# Reshaping a minibinder's interface with a REJ domain-containing protein

The surface this binder covers is a stretch of beta strands and adjoining loops, where nonpolar side chains lie among small polar groups and glutamates. It belongs to a REJ domain-containing protein from Actinomycetes, and the 63-residue minibinder meets it with two helices.

Target sequence: MNNTATASFTVDGWDPQSTEKAEGTEFSRVLLGKTFTGGVEGTSTVEMLTAVNETSSAYVAFERLAVSVDGRKGGFVLHHSAGESGHHLIVLPGSGHGELSGITGTATITQDDEGNHTLTLNYEL

Starting binder: GLTKEELIKEYTNKKLDFLLLLFFNLGNTEKSSEEKRAVNLKAYREFKAYEAEYLKELAKFDQ

Here is the predicted structure of the unmutated complex.
Amino acid sequence: MNNTATASFTVDGWDPQSTEKAEGTEFSRVLLGKTFTGGVEGTSTVEMLTAVNETSSAYVAFERLAVSVDGRKGGFVLHHSAGESGHHLIVLPGSGHGELSGITGTATITQDDEGNHTLTLNYEL
Amino acid sequence: GLTKEELIKEYTNKKLDFLLLLFFNLGNTEKSSEEKRAVNLKAYREFKAYEAEYLKELAKFDQ
């Protein structure tokens, strides 16, 4: 069954863990918190690694969600990969629990001209 | 002027804003790769200029 849930979110916390520069590229490890409202409702913690230089930037992350999705309460992990090839968010297979056990899918993040963030989750249970 | 603690807090918030801009822009599907790169380069240069001034101001507290 193909389902789509949308949610607004804010970034509520920022906890830079370390920063190191090597050969013109700066590497950071960062912990973020998010709060979601809408079709996805709850919070997440994001463990993010960034690489930034004058030419480009990229990040990878694991986001642990504790949420209700369309009224089903539980959690799962989003695996983030972003860089020159695009911005990809995939539900980590096997990470679902609670009423979200067995969840699979993909997601996108968009931002409007006013800076409002939206998560769109395309999922199957 | 700012206290040392206020200066560091300002820098931390500015760095967060900069990194979030870079990463949300990478995910923007309404812009070409070239447009996204131009936005990110401009943001990078502006943040590095600010960071250079921050480091000068921070050093004054050690004198």
């Amino acid at each position: 069954m193909n389902n789509t849930a949308t949610a607004s979110f804010t970034v509520d916390g920022w906890d830079p863990q370390s920063t190191e520069k090597a050969e013109g590229t700066e590497f950071s490890r960062v912990l973020l918190g998010k709060t979601f409202t809408g079709g996805v409702e709850g919070t997440s913690t994001v463990e993010m690694l960034t690489a930034v230089n004058e030419t480009s930037s990229a990040y990878v992350a694991f986001e642990r969600l504790a949420v209700s999705v369309d009224g089903r309460k539980g959690g799962f992990v989003l695996h983030h990969s972003a860089g020159e090839s695009g911005h990809h968010l995939i539900v980590l297979p096997g990470s679902g629990h609670g009423e979200l056990s067995g969840i699979t899918g993909t997601a996108t993040i968009t931002q409007d001209d006013e800076g409002n963030h939206t998560l769109t989750l395309n999922y199957e249970l | 002027g700012l206290t040392k603690e206020e200066l560091i807090k300002e820098y931390t918030n500015k760095k967060l804003d900069f990194l979030l801009l870079l990463f949300f822009n990478l995910g923007n599907t309404e812009k070409s790769s070239e447009e996204k790169r131009a936005v990110n380069l401009k943001a990078y240069r502006e943040f590095k200029a600010y960071e250079a001034e921050y480091l000068k101001e921070l050093a004054k507290f050690d004198q």

Every structure here is computed, and every outcome comes from comparing predicted interfaces rather than from measurement. Each mutant is made from the working design, the best so far, and judged against it. Changes always refer to the binder.

## L22F/Y44R/R45I

L22 in helix 1 rests on target V52. In helix 2, Y44 lies across target V52, N53 and E54, while R45 grazes E54.

Here's what these changes do: they lower predicted affinity, so the starting design stays. The mutant has no reliable placement on the target, leaving no contacts to explain the loss.

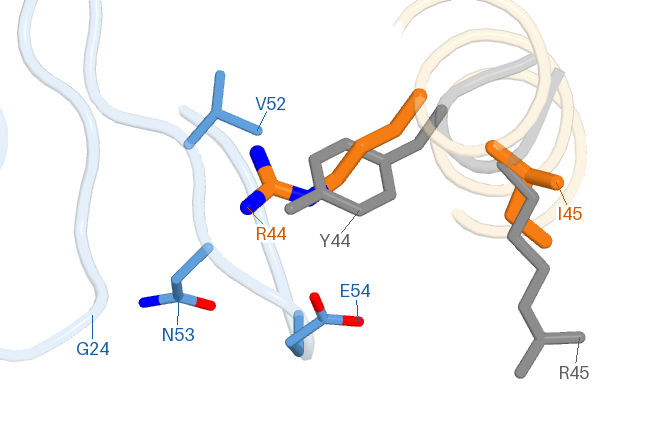
Y44R/R45I near target V52, N53 and E54, with old side chains in gray, new ones in orange and target residues in blue. Here and below, any dashes link polar atoms that lie close in one sampled model; some don't hold up in repeat predictions, and the text doesn't count them.

## L19Y/F23G/F24W

All three positions are in helix 1. L19 brushes target W14 and V52, F23 covers target M48, T50, S57, A58 and Y59, and F24 meets target F9, I109 and H117.

Should the binder carry this set, its affinity is expected to fall, and the set is dropped. The binding arrangement becomes uncertain. Losing the broad contact of F23 is a plausible cause, though the two larger rings may contribute.

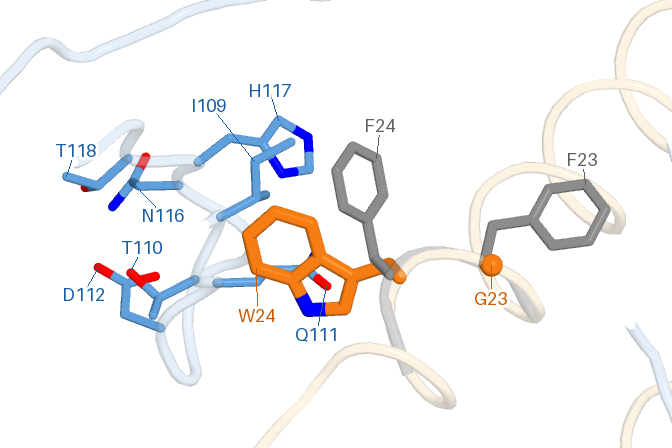
F24W/F23G laid onto the earlier design's pose, near target I109, Q111 and H117.

## L19G/F23D/R37L

This mutant replaces the lightly engaged L19, the extensively packed F23, and R37 in helix 2, which forms a salt bridge with target E84.

The computed result is weaker binding, so the working design stands. No dependable complex emerges. Aspartate probably suits the partly nonpolar patch around position 23 poorly, and glycine may loosen the helix.

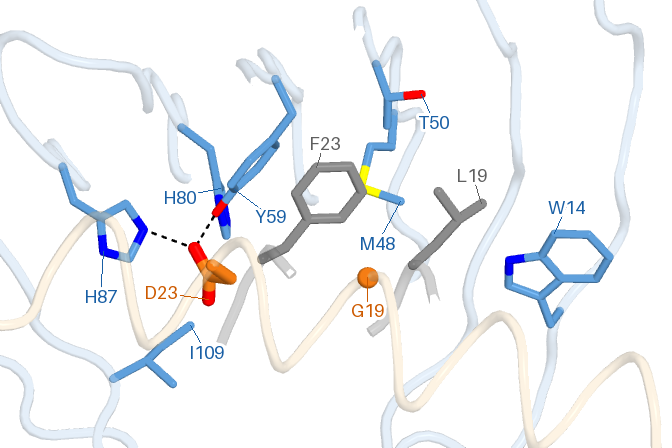
F23D/L19G among target W14, M48, T50 and Y59.

## L19W/F23V

L19 only skims target W14 and V52, whereas F23, a helical turn away, spreads over the patch around target M48 and Y59.

Here is the call: predicted binding is about flat, and neither change is kept. The binder shifts, with V23 retaining target M48 and Y59 and W19 reaching target W14, V30, L32, M48 and T50. Binder F24 and L26 also gain contacts. The added packing may offset what the smaller valine gives up.

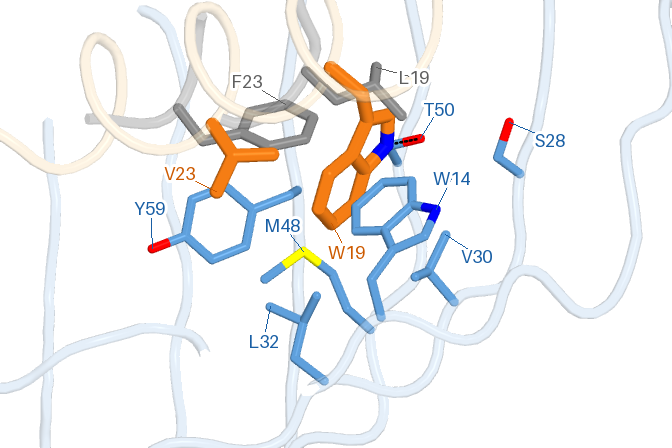
F23V/L19W with target W14, V30, L32, M48, T50 and Y59.

## L22I/E53K

L22 sits against target V52, while the binder's E53, in helix 2, has no lasting target contact.

Together the changes leave predicted affinity roughly unchanged, and they are set aside. The binder moves so that I22 just reaches target S57, to which binder N40 now hydrogen-bonds. That bond may balance the lost packing.

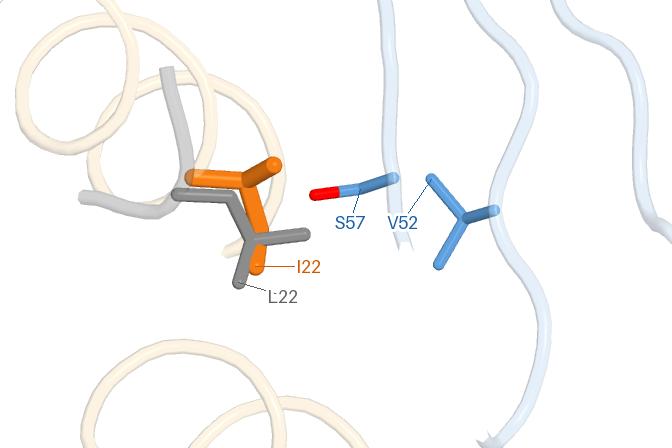
L22I beside target V52 and S57.

## L16K/L22A

Both leucines belong to helix 1, where L16 leans on target W14 and L22 on target V52.

With this pair, affinity is predicted to rise sharply, and the mutant becomes the working design. K16 still lies against target W14 and adds a hydrogen bond to the backbone of target V11. Lysine seems suited to both jobs, having a hydrocarbon stem and a tip that donates hydrogen bonds.

A22 hardly touches target S57, but binder F23 gains target V52 and a backbone hydrogen bond to target H87, and binder L26 gains target A82. The small alanine may let the helix settle, though neither change is tested alone.

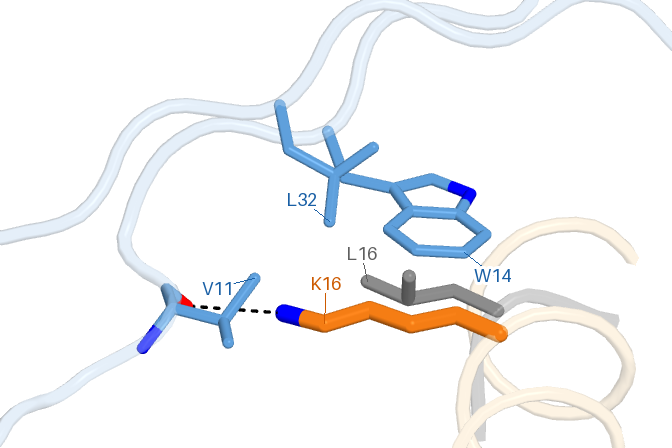
L16K with target V11, W14 and L32.

## T12I/R37H

T12 in helix 1 grazes target W14 and P16, and R37 pairs with target E84.

Computed binding is essentially unaltered, so neither change carries forward. I12 packs against target P16, while H37 gives up the salt bridge and merely brushes target T55. Either the effects cancel or both are small.

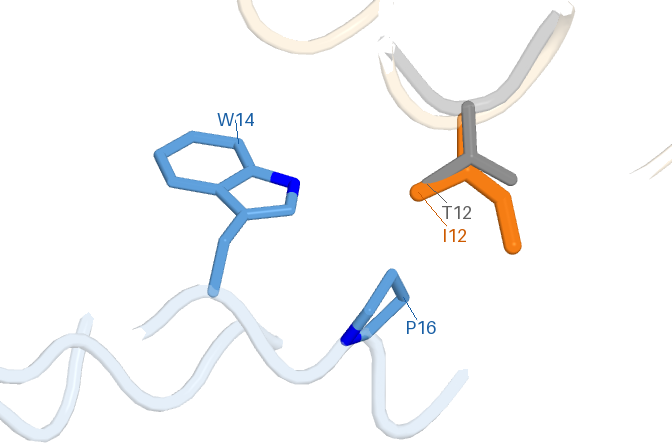
T12I next to target W14 and P16.

## L26I/R45K

In the working design, L26 of helix 1 contacts target A82 and G83, and R45 forms a salt bridge with target E54.

The prediction is about level binding, and the working design stays. I26 touches target G83 and H87, while K45 keeps only faint contact with E54. These positions appear to tolerate chemically similar replacements.

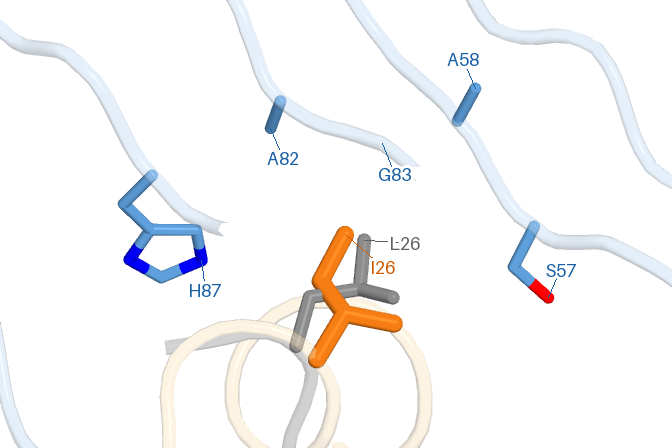
L26I near target A82, G83 and H87.

## F23Q/R37H

F23 spans target M48, T50, V52, S57, A58 and Y59, with a backbone hydrogen bond to H87. R37 bridges to target E84.

These changes greatly lower predicted affinity and are rejected. Q23 retains only target Y59. H37 packs against target T55 and bonds to its backbone, and binder K15 and K48 gain polar contacts. Since R37H appears earlier in a neutral mutant, losing the phenyl ring is the likelier cause.

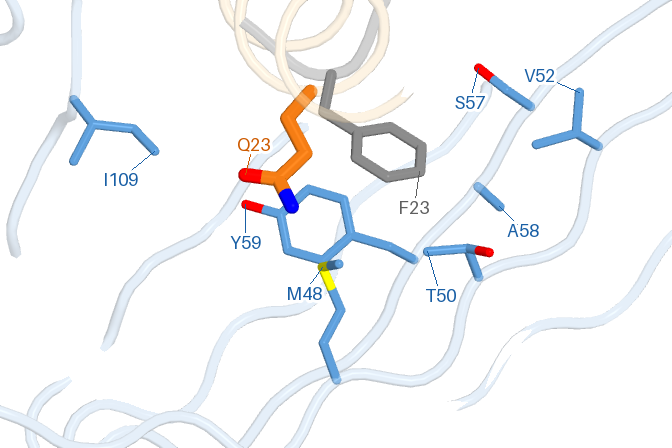
F23Q amid target M48, T50, V52, S57, A58 and Y59.

## K16M/L26S/Y44L

K16 engages target V11 and W14, L26 rests on target A82 and G83, and Y44 covers target V52 through E54.

Should the binder take all three changes, its modelled affinity falls steeply, so none is kept. M16 holds target W14 but loses the hydrogen bond, S26 makes only glancing contacts, and L44 keeps just target E54. Binder L41 and R45 also lose E54. The cost may be spread over both helices.

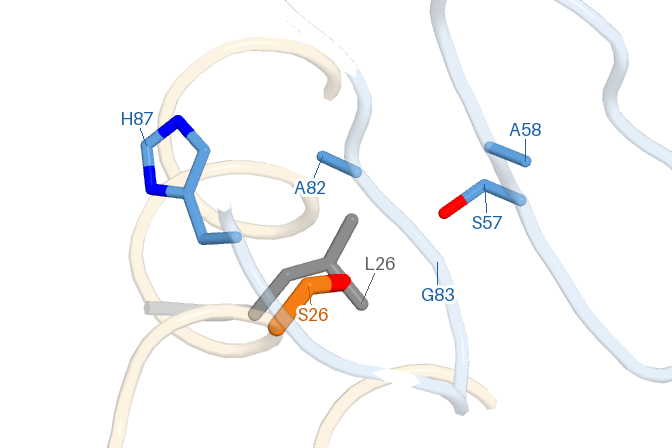
L26S near target A82, G83 and H87.

## K16A/F23Y/Y44S

K16 bonds to the backbone of target V11, F23 occupies the patch around target M48 and Y59, and Y44 lies along target V52 through E54.

The computation gives much weaker binding, and the mutant is discarded. With no trustworthy placement, the reason is unclear. Two shortened side chains probably sacrifice contact, and tyrosine's hydroxyl may be hard to accommodate at position 23.

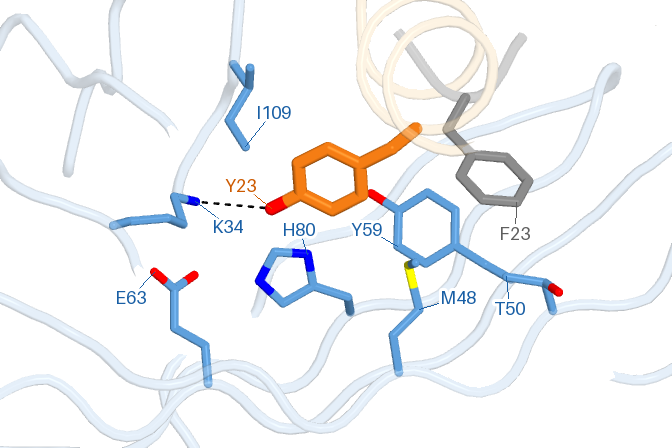
F23Y with target M48, T50, Y59, E63 and H80.

## F24A/S33K/L41R

F24 contacts target F9, I109, T110, Q111 and H117. In helix 2, S33 has no steady partner and L41 rests on target E54.

Here the call is that predicted binding is up, and all three changes join the working design. A24 keeps only target Q111, K33 reaches target E84, and R41 stays against E54. Binder K16, L26 and R37 gain packing on target V11, S57 and T55 respectively, while F23 loses target V52, A58 and its bond to H87.

Positive charges beside loop glutamates may help, although neither forms a salt bridge, and removing the ring may let the binder reseat. No single change can take the credit.

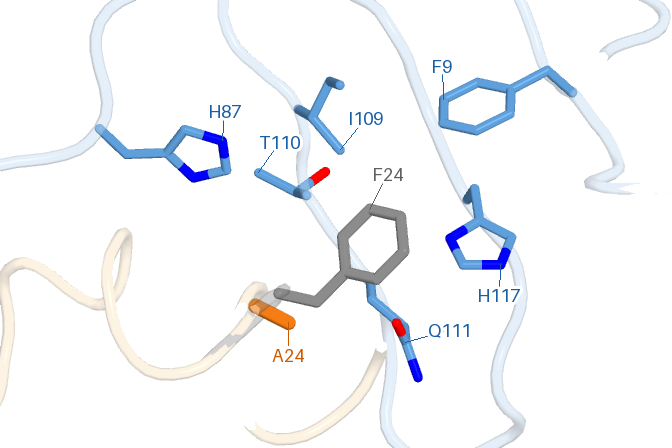
F24A facing target F9, I109, T110, Q111 and H117.

## R37L/Y44H/R45Y

R37 now touches target T55 while pairing with E84. Y44 covers target V52 through E54, and R45 pairs with E54.

This combination cuts predicted affinity substantially and is left behind. Both salt bridges vanish, H44 loses target V52, and binder N40 loses its hydrogen bonds to the target backbone. Removing two positive charges beside acidic loops probably compounds the reduced packing.

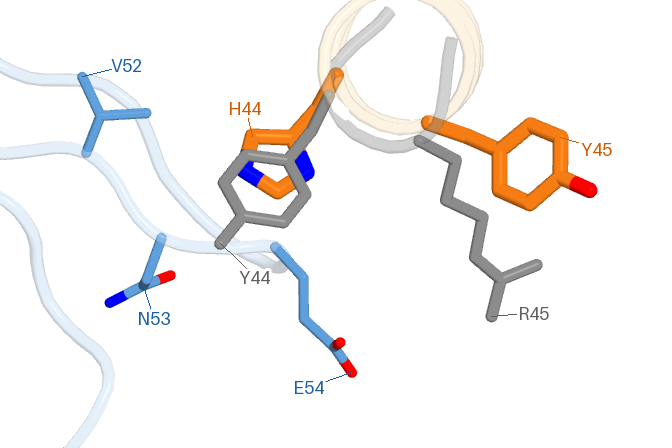
Y44H/R45Y beside target V52, N53 and E54.

## L19W/N40H/Y44N

L19 now rests on target W14. N40 in helix 2 lies against target T55 and S56 and hydrogen-bonds to S57 and the backbone of N53 and E54. Y44 packs alongside on target V52 through E54.

If the binder carries these changes, its expected affinity falls, so the working design holds. W19 adds target S28 and V30, and H40 bonds to the backbone of target N53 and S56, but N44 scarcely reaches the target. With L19W tolerated in an earlier combination, suspicion falls on helix 2.

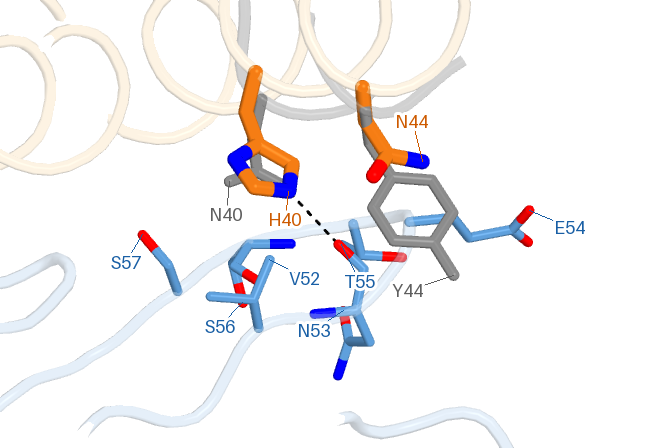
N40H/Y44N along target V52 through S57.

## F18R/Y44E

F18 in helix 1 and Y44 both press on target V52, with Y44 extending to N53 and E54.

Computed for this pair is weaker binding, and it is not adopted. R18 only grazes target V52 and N53, while E44 touches target E54 alone. The likely costs are lost nonpolar cover for the valine and two negative charges placed together.

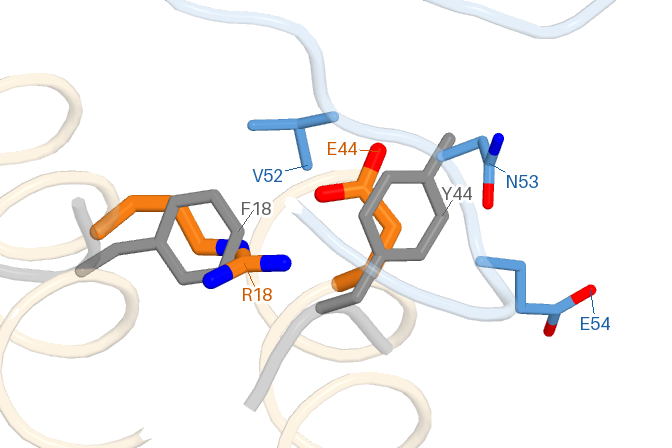
Y44E/F18R around target V52, N53 and E54.

## K16R/R37D

K16 packs against target V11 and W14 and bonds to the V11 backbone. R37 contacts target T55 and E84.

The call is that modelled binding is down, leaving the working design in place. R16 keeps only target W14, suggesting that positive charge alone cannot replace lysine's fit. D37 has no stable contact and may be repelled by target E84, and binder N40 again loses its bonds to the target backbone.

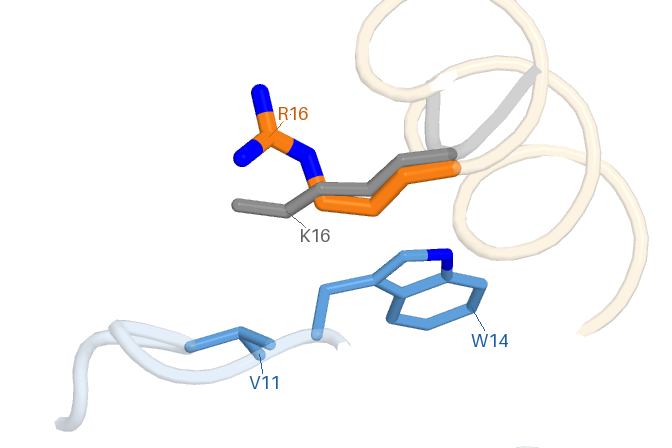
K16R against target V11 and W14.

## The resulting design

The best design overall carries L16K/L22A/F24A/S33K/L41R. It is predicted to bind far better than the start, with a confidently modelled interface.

Final binder: GLTKEELIKEYTNKKKDFLLLAFANLGNTEKSKEEKRAVNRKAYREFKAYEAEYLKELAKFDQ

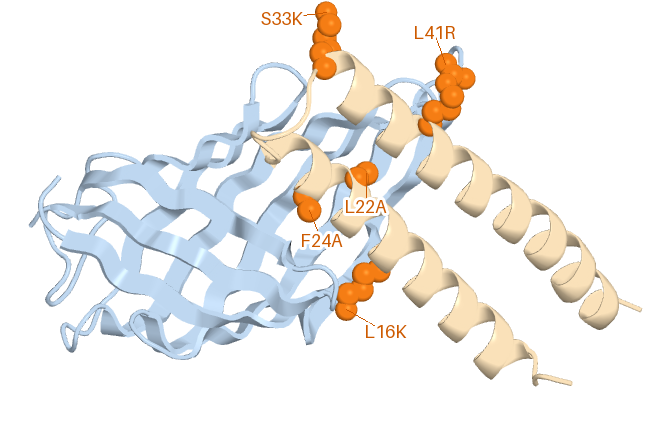
The whole final complex, with the target in pale blue, the binder in pale orange and side chains that differ from the start as orange spheres.

## What this target wants from a binder

On helix 1, the predictions favor lysine at position 16, lying along target W14 and bonding to the V11 backbone, and phenylalanine at 23, covering target M48, T50, S57 and Y59. Valine at 23 is tolerated in the company of W19. Nonpolar F18, L19, L20 and L26 extend the binder's contact, while positions 22 and 24 can be as small as alanine.

On helix 2, they favor tyrosine at 44 across target V52 through E54, a hydrogen-bonding asparagine at 40, and positive side chains at 33, 37, 41 and 45 facing target E84 and E54. Individual salt bridges appear dispensable, since mutants carrying R37H or R45K can hold level.

The predictions argue against glycine or polar side chains at 23, acidic ones at 37 or 44, and replacing K16 or Y44. Every mutant that replaces either of those two has weaker predicted binding, although each also carries other changes, so these preferences remain inferences.